# Antibody Fv variants against a stress-response A/B barrel domain-containing protein

The target is a stress-response A/B barrel domain-containing protein from Eubacteriales: MVKHLVMWNFREDFPEEKKEEMAKEADARLKALVGQIKGLTYAEMKRNRLPGSSRDLLLVSELETVEDLEAYQTHPLHVAVANEVIKPAACDRVCFDYEM

Starting Fv, with the heavy chain (HC) and light chain (LC) each numbered sequentially: VH: EVQLLESGGGLVQPGGSLRLSCAASGFTFSSYLMSWVRQAPGKGLEWVSSIDQGGDYTYYADSVKGRFTISRDNSKNTLYLQMNSLRAEDTAVYYCARDDYMNPNGEFDEDVWGQGTTVTVSS VL: QAVLTQPASLSASPGASASLTCTLRSGFSVSFRMIYWYQQKPGSPPQYLLRYLSDSYKQQGSGVPSRFSGSKDASANAGILLISGLQSEDEADYYCMIAHNVVQVFGGGTKLTVL

A model of the two together, with the target as the first chain:
């Protein structure tokens, strides 16, 4: 099992009033990929609501193997979510992966 | 310059088969999702099929599922559409198209379309 | 019901503006969807014009004049192609497209006549 964690900030020019809608859309679309992409067992988008966090958004995902994680990164269904929801709103991407 | 050139169209009877080819040049073919889009005479555009960069995932319109097979040969920079059990409603100009929508890097390249190849299904 | 609906025809005078709409069916939201626009002249393949997600996330095709622009009307659940300063060469068929999980869906097209 591989945990795949990714964080972003919102882009400076992204409207405040659309931030909650974006996070909910990303969460819904990412959850819908579970069972559609080989080895993807969990996906969730969280929006920071607490002070002190250095990032605005967190993706929590789980893949069965490292090979599944590599394939997931370029899978057309995942890339569609990235291009339509995440990239237009988010920047300052950081990633932390670990085996469980 | 990016170029897409379709070939293999022609006249065929209902129930027949054709194989279309699309030769690509001027870009890294293996980096792009490729699609077939058709246009029946006097009608609008209809998506037919798409294939991912590596050929691992294929997608079909319901109207062609089970009859058409999309494939690619990245070593020859060529996209294919095998069309079986052809029907009169498959009569159209078939366009090969490159789409950057599914590019993992998120760069916005232009869509590029070929000139089309004509398929006529008639008795 | 069609996923994308475009008016079949539209007429406008040279120098005026034309606003071409692409309405998404209930169950599809214009929010967070890239809207693609194509121009097709008789006897020619479609030509890519532009794509539009938002004012900060859009792309104009090479050689496409800046008088072509995209926008959205969220209350109408529609993408919009605006053509300002209409010229006779803008007379063509115009198609919108969305991609949903790789599946591409085209509108029926609008024939623009410049009179």
């Amino acid at each position: 099992m591989v945990k795949h964690l990714v964080m972003w900030n919102f882009r400076e020019d992204f409207p405040e009033e659309k931030k909650e809608e974006m996070a909910k859309e990303a969460d819904a679309r990412l959850k819908a990929l579970v069972g559609q992409i080989k080895g993807l067992t969990y996906a969730e988008m969280k929006r920071n609501r607490l002070p002190g966090s250095s990032r605005d958004l967190l993706l929590v995902s789980e893949l069965e193997t490292v090979e599944d994680l590599e394939a997931y990164q370029t899978h057309p269904l995942h890339v569609a979510v990235a291009n339509e929801v995440i990239k237009p709103a988010a920047c300052d991407r950081v990633c932390f992966d670990y085996e469980m | 310059e990016v170029q897409l050139l379709e070939s293999g169209g022609g006249l065929v009877q209902p129930g027949g088969s054709l194989r279309l080819s699309c030769a690509a040049s001027g870009f890294t073919f293996s980096s792009y999702l490729m699609s077939w889009v058709r246009q029946a005479p006097g009608k609008g555009l209809e998506w037919v099929s798409s294939i991912d960069q590596g050929g691992d995932y294929t997608y079909y319109a319901d109207s062609v599922k089970g009859r058409f097979t999309i494939s690619r040969d990245n070593s020859k920079n060529t996209l294919y559409l095998q069309m079986n059990s052809l029907r009169a409603e498959d009569t159209a100009v078939y366009y090969c198209a490159r789409d950057d929508y599914m590019n993992p890097n998120g760069e916005f390249d232009e869509d590029v379309w070929g000139q089309g190849t004509t398929v006529t299904v008639s008795s | 019901q069609a996923v994308l609906t475009q008016p079949a025809s539209l007429s406008a005078s040279p120098g005026a503006s034309a606003s071409l709409t692409c309405t998404l069916r209930s169950g599809f939201s214009v929010s967070f969807r890239m809207i693609y626009w194509y121009q097709q002249k008789p006897g020619s393949p479609p030509q890519y014009l532009l794509r539009y997600l938002s004012d900060s996330y859009k792309q104009q095709g090479s050689g496409v004049p800046s008088r072509f622009s995209g926008s959205k009307d969220a209350s109408a659940n529609a993408g919009i192609l605006l053509i300002s300063g209409l010229q006779s060469e803008d007379e063509a068929d115009y198609y919108c497209m969305i991609a949903h999980n790789v599946v591409q869906v085209f509108g029926g097209g609008t024939k623009l006549t410049v009179l």

All structures and binding changes described here are computed predictions, and none has been checked by experiment.

## The light chain around target E84 and P88

Step 1, LC M34R/S56Y, is predicted to leave binding about the same. LC R34 keeps the backbone hydrogen bond that methionine makes to target E84, with no salt bridge from the added charge. LC Y56 rests against target D13, which serine only grazes, but this brings no evident net gain. The starting design remains the incumbent, the best design so far and the base for the next step.

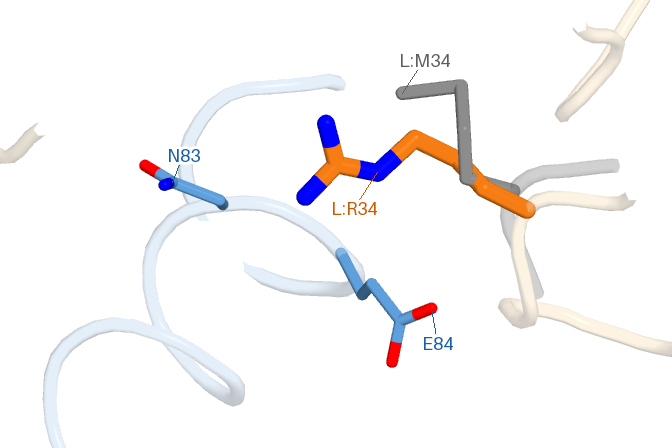
LC M34R beside target N83 and E84, with the old side chain in gray, the new one in orange and target residues in blue. Throughout, dashed lines are the polar contacts of just the one model drawn; only those that persist from model to model count as bonds in the text.

Step 2 makes LC M34I/L53F and is predicted to boost binding. LC I34 trades the backbone bond to target E84 for packing on P88, while LC F53 keeps leucine's contact with target P88 and also reaches F14. Better coverage of this nonpolar patch is a plausible cause, though neither substitution is tested alone. Elsewhere, HC D52, HC Y59 and LC Y57 pick up target P76, L77 and R11, respectively. LC F32 lets go of target R29 and V85, and LC N101 of target L77. Both substitutions are carried forward.

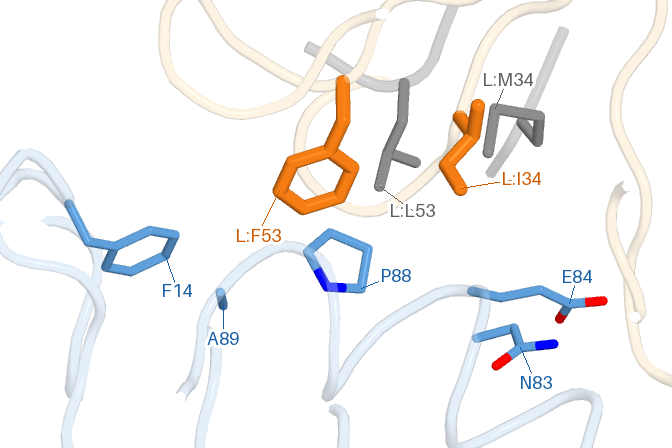
LC M34I/L53F with target F14, E84, P88 and A89.

## The target helices and their flanks

In step 3, HC Y57K with LC R33Q is predicted to diminish binding sharply. HC K57 still lies against target H75 and P76, but offers a flexible, charged chain in place of a flat ring. LC Q33 escapes arginine's closeness to the like-charged target R29, yet loses the salt bridge to E25 and finds no stable partner. HC Y59 also loses target L77, and LC F32 target E25. The missing ring, the missing salt bridge or both may be responsible. The incumbent stands.

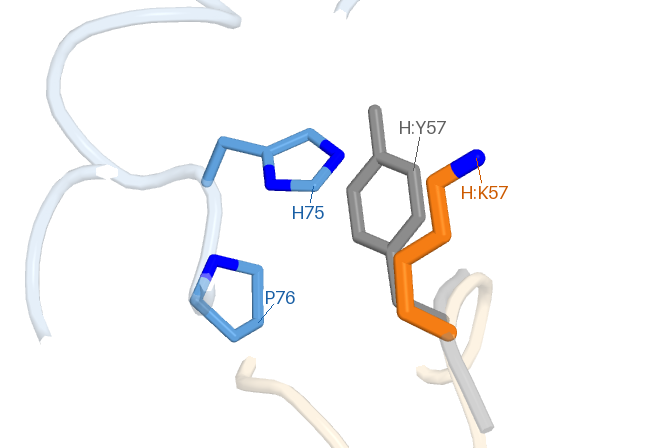
HC Y57K beside target H75 and P76.

Step 4 pairs HC M102W with LC F32H and is predicted to diminish binding. HC M102 fits against target P76, V79 and A80, whereas tryptophan merely brushes N83, which suggests that the rigid indole cannot occupy the same space. LC H32 hydrogen-bonds to target E21 and stays against E25, but gives up phenylalanine's contact with the nonpolar M22. The salt bridge from LC R33 to target E25 also disappears. Neither substitution is kept.

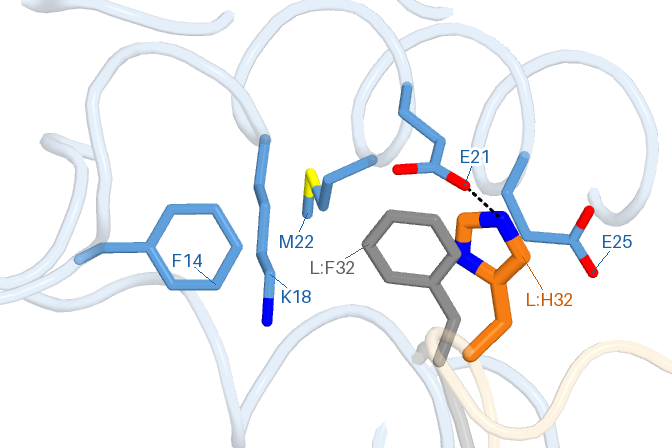
LC F32H among target F14, K18, E21, M22 and E25.

HC G106S with LC Y57R, step 5, is predicted to diminish binding greatly. The variant cannot be placed reliably on the target, so only the old contacts offer clues. LC Y57 packs against target R11, K87 and P88, where an arginine could be repelled by the positive charges. HC G106 only skims target K87, but glycine may allow a loop shape that serine disfavors. The incumbent is unchanged.

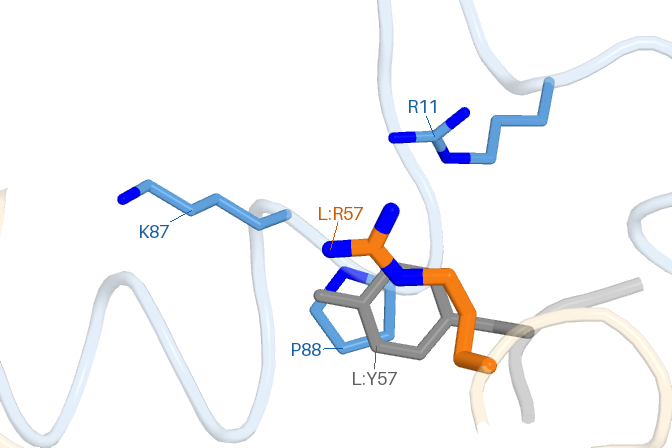
LC Y57R with target R11, K87 and P88.

Step 6 introduces LC F32N/H100Y/N101R, which is predicted to diminish binding severely. Again, no dependable model of the complex emerges. In the incumbent, LC F32 covers target E21, M22 and E25, LC H100 leans on target R29, and LC N101 has a hydrogen bond to target R29 and a backbone bond to E84. Asparagine at LC 32 removes nonpolar surface, and arginine at LC 101 would bring a like charge near target R29. Either could matter, and the whole set is dropped.

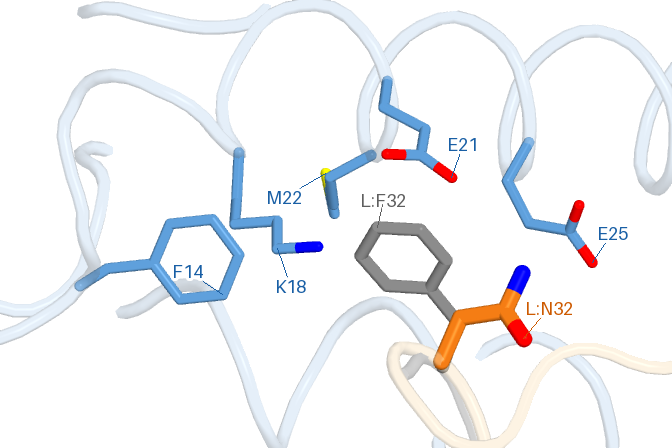
LC F32N, with the variant laid onto the incumbent's pose, near target F14, K18, E21, M22 and E25.

## Around target P76 and F14

Step 7, HC L33F/E110D, is predicted to boost binding. Leucine at HC 33 has no lasting contact with the target, while phenylalanine reaches target P76. Aromatic faces often pack well against proline rings, making this the likelier explanation. HC 110 makes no steady contact as either glutamate or aspartate, although an indirect contribution cannot be excluded. The variant becomes the incumbent.

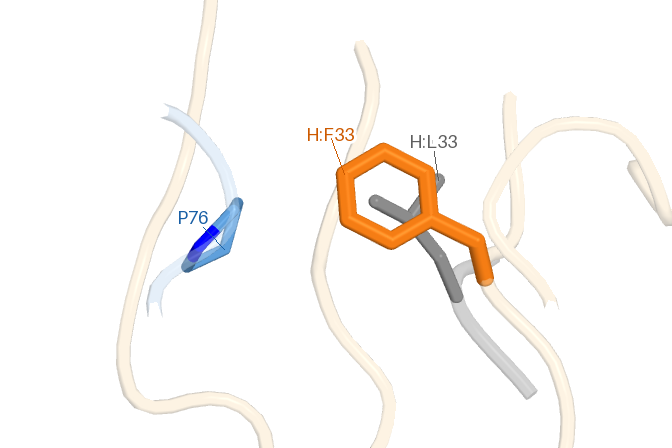
HC L33F beside target P76.

For step 8, HC D52Y/Y59H joins LC F53W, and the combination is predicted to diminish binding. HC Y52 stays on target P76 and adds a hydrogen bond to the T74 backbone. LC W53 bonds to the backbone of target E84 and keeps F14 and P88, but not A89. HC H59 loses target L77 and scarcely reaches P76, which HC F33 also leaves. HC Y101 gains target A80, while LC S31 loses target K18 and LC N101 its backbone bond to target E84. The new hydrogen bonds apparently do not repay the disturbed packing, and the incumbent stays.

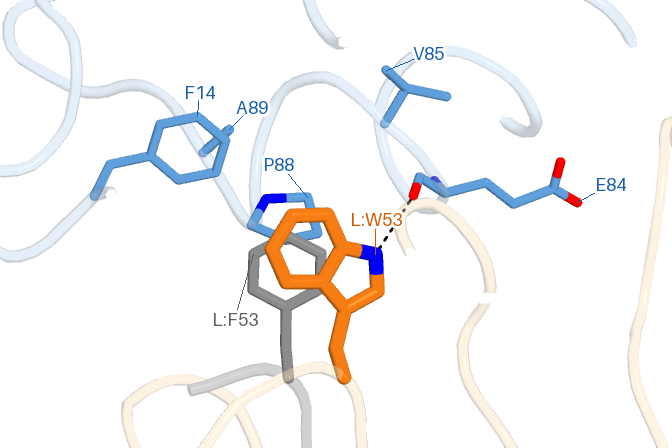
LC F53W with target F14, E84, V85, P88 and A89.

Step 9 combines HC Y59W with LC F32I/F53E and is predicted to diminish binding. HC W59 holds target P76 but not L77. LC I32 exchanges target F14 for K18. LC E53 forms a salt bridge and a backbone bond with that same lysine, keeping target P88 but leaving F14 and A89. New hydrogen bonds link HC Y57 to target H75 and LC S29 to target E21, while HC Y101 loses its bond to target N83 and HC M102 its contact with target V79. Polar gains again seem a poor trade for nonpolar packing, and nothing is carried forward.

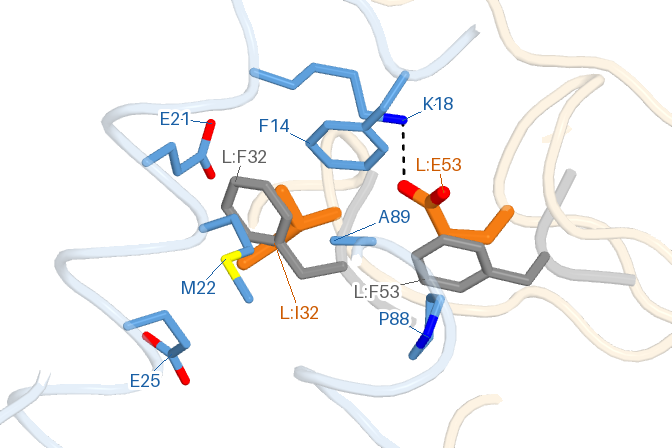
LC F32I/F53E among target F14, K18, E21, M22, P88 and A89.

LC R33K/F53V/Y57F, in step 10, is predicted to diminish binding. LC K33 pairs with target E84 instead of E25 and remains near the like-charged R29. The small LC V53 retains only target P88, losing F14 and A89, and LC F57 keeps target K87 and P88 but loses R11. Each new side chain is shorter, so lost reach is a reasonable reading. Fresh contacts elsewhere with target L77, A80 and V85 do not appear to compensate. The incumbent holds.

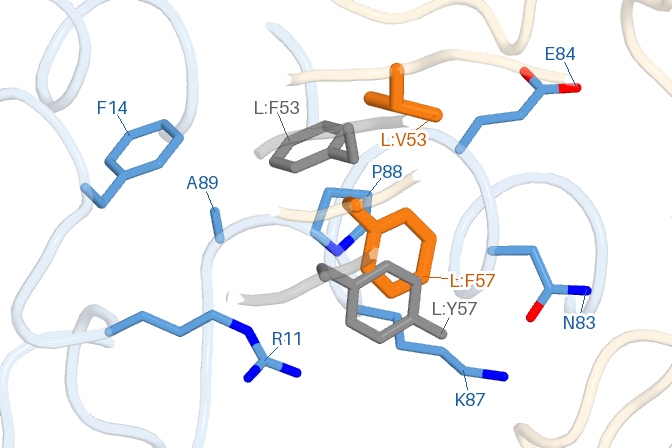
LC F53V/Y57F with target R11, F14, K87, P88 and A89.

## The CDR-L1 and CDR-H3 contacts

Step 11 makes LC S31M/F32L/S54T, which is predicted to boost binding. LC M31 keeps serine's contact with target K18 and extends to P15. LC L32 gives up target E25 but preserves the packing on F14, E21 and M22, so an aromatic ring seems unnecessary there. LC T54, like serine, only grazes target D13. The contact with target P15 is the visible gain, but the credit cannot be divided. All three substitutions enter the incumbent.

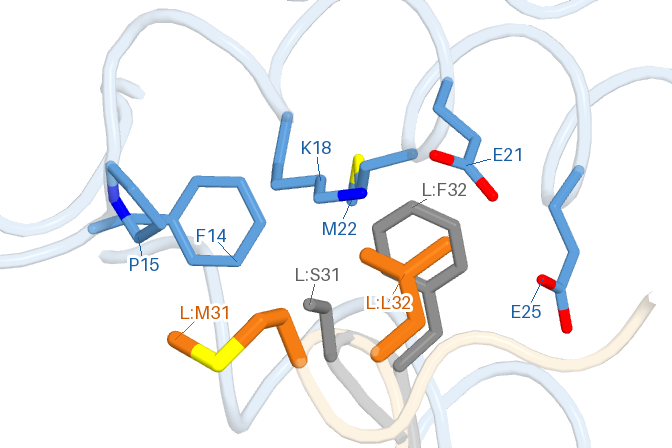
LC S31M/F32L among target F14, P15, K18, E21, M22 and E25.

With HC P104I/N105Y in step 12, predicted binding is essentially unchanged. HC I104 preserves proline's contact with target V79 and its backbone bond to K87, and also touches T74. HC Y105 finds no stable partner, where asparagine had only a marginal contact with target K87. This stretch seems tolerant of different side chains, and the incumbent is retained.

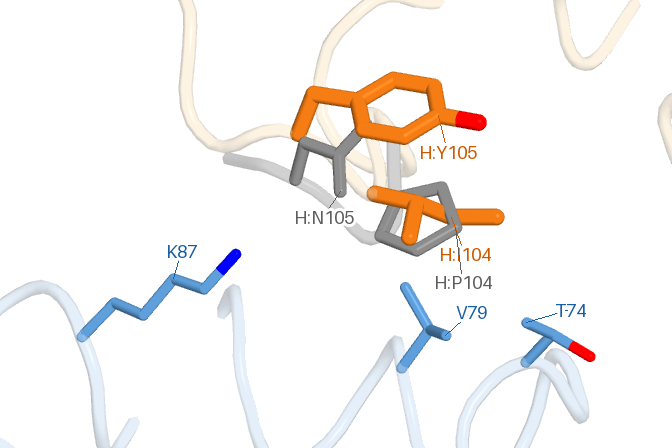
HC P104I/N105Y beside target T74, V79 and K87.

Step 13, HC M102W with LC S29Y/F53I, is predicted to diminish binding by a wide margin. The modelled placement is too uncertain to yield new contacts. The substitutions remove the methionine that fits target P76, V79 and A80 and the phenylalanine that spans target F14, P88 and A89. They also add bulk at LC 29, where serine skims target K18 and E21. HC M102W falls under suspicion, as in step 4, but is isolated in neither. The variant is set aside.

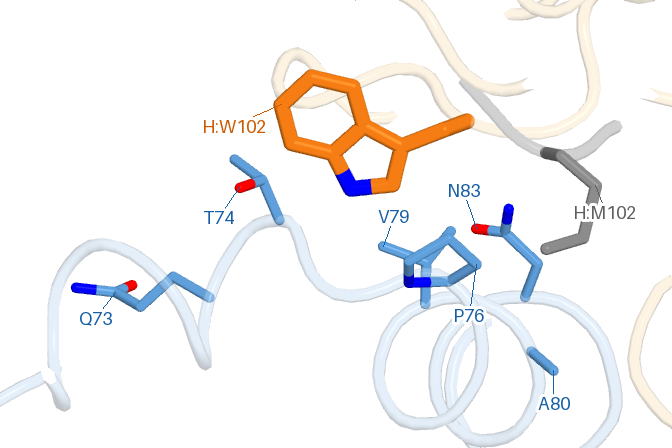
HC M102W with target T74, P76, V79, A80 and N83.

In step 14, HC Y101W/N103Q with LC M31S makes no appreciable difference to predicted binding. Both HC positions keep their backbone hydrogen bonds to target N83, which plausibly depend little on the side chain. Serine at LC 31 keeps target K18 and loses P15. This suggests that the P15 contact alone does not explain step 11, unless the HC substitutions offset its loss. The incumbent stays, with LC M31.

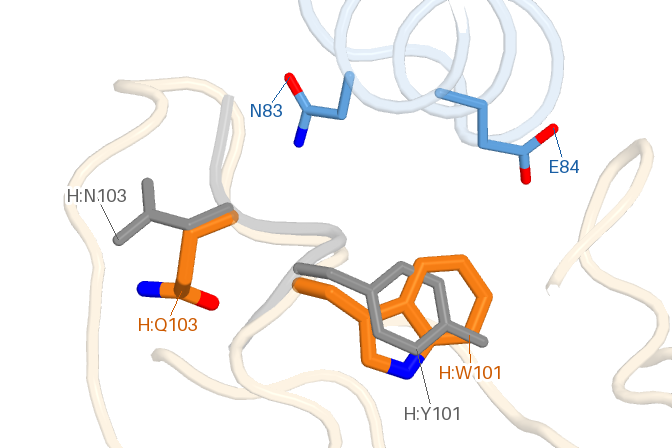
HC Y101W/N103Q beside target N83 and E84.

Step 15 brings in LC L32H/D55V and is predicted to diminish binding steeply. LC H32 stays on target E21 and M22, but exchanges F14 for E25. LC 55 hardly meets target D13 as either aspartate or valine. As in step 4, a polar histidine may be poorly suited to this partly nonpolar surface, but these modest contact changes do not explain the size of the drop. Neither substitution is adopted.

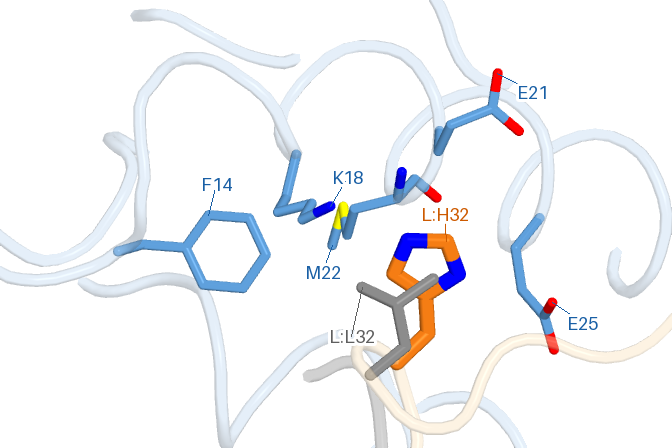
LC L32H among target F14, K18, E21, M22 and E25.

## The whole interface

The best design overall is the incumbent from step 11, carrying HC L33F/E110D and LC S31M/F32L/M34I/L53F/S54T. Together these are predicted to boost binding greatly over the start, and the interface is modelled with confidence.

Its sequence is: VH: EVQLLESGGGLVQPGGSLRLSCAASGFTFSSYFMSWVRQAPGKGLEWVSSIDQGGDYTYYADSVKGRFTISRDNSKNTLYLQMNSLRAEDTAVYYCARDDYMNPNGEFDDDVWGQGTTVTVSS VL: QAVLTQPASLSASPGASASLTCTLRSGFSVMLRIIYWYQQKPGSPPQYLLRYFTDSYKQQGSGVPSRFSGSKDASANAGILLISGLQSEDEADYYCMIAHNVVQVFGGGTKLTVL

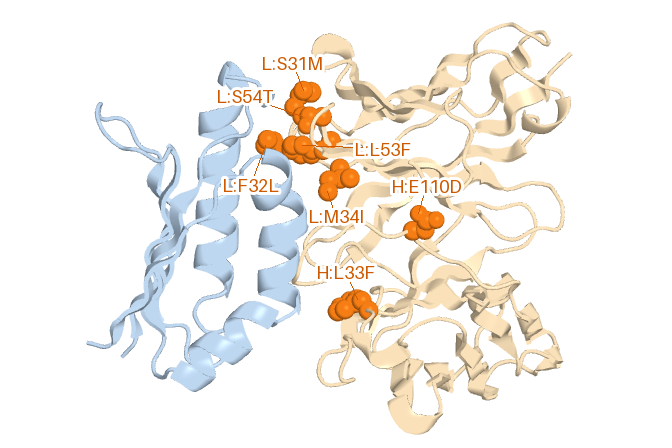
The final complex, with the target in pale blue, the binder in pale orange and side chains that differ from the start as orange spheres.

The predictions favor a binder that covers two largely nonpolar regions of the target, although every step changes several residues, so preferences at single positions are inferences. Around target P76 and L77, they favor aromatic rings at HC F33, Y57 and Y59, with the flexible HC M102 reaching target V79 and A80. Across target F14, M22 and P88, they favor leucine or phenylalanine at LC 32, isoleucine at LC 34 and phenylalanine at LC 53. LC Y57 extends this surface to target R11 and K87.

The favored polar contacts are the salt bridge from LC R33 to target E25 and the hydrogen bonds from LC N101 to target R29 and E84. HC 101, 103 and 104 supply backbone bonds to target N83 and K87 and tolerate the replacements tried.

The predictions argue against tryptophan at HC 102, polar residues at LC 32, positive charge at HC 57 or LC 57, and replacing HC Y59, LC R33 or LC F53. More generally, they disfavor adding a hydrogen bond or salt bridge at the expense of packing on target F14, M22, P76 or L77.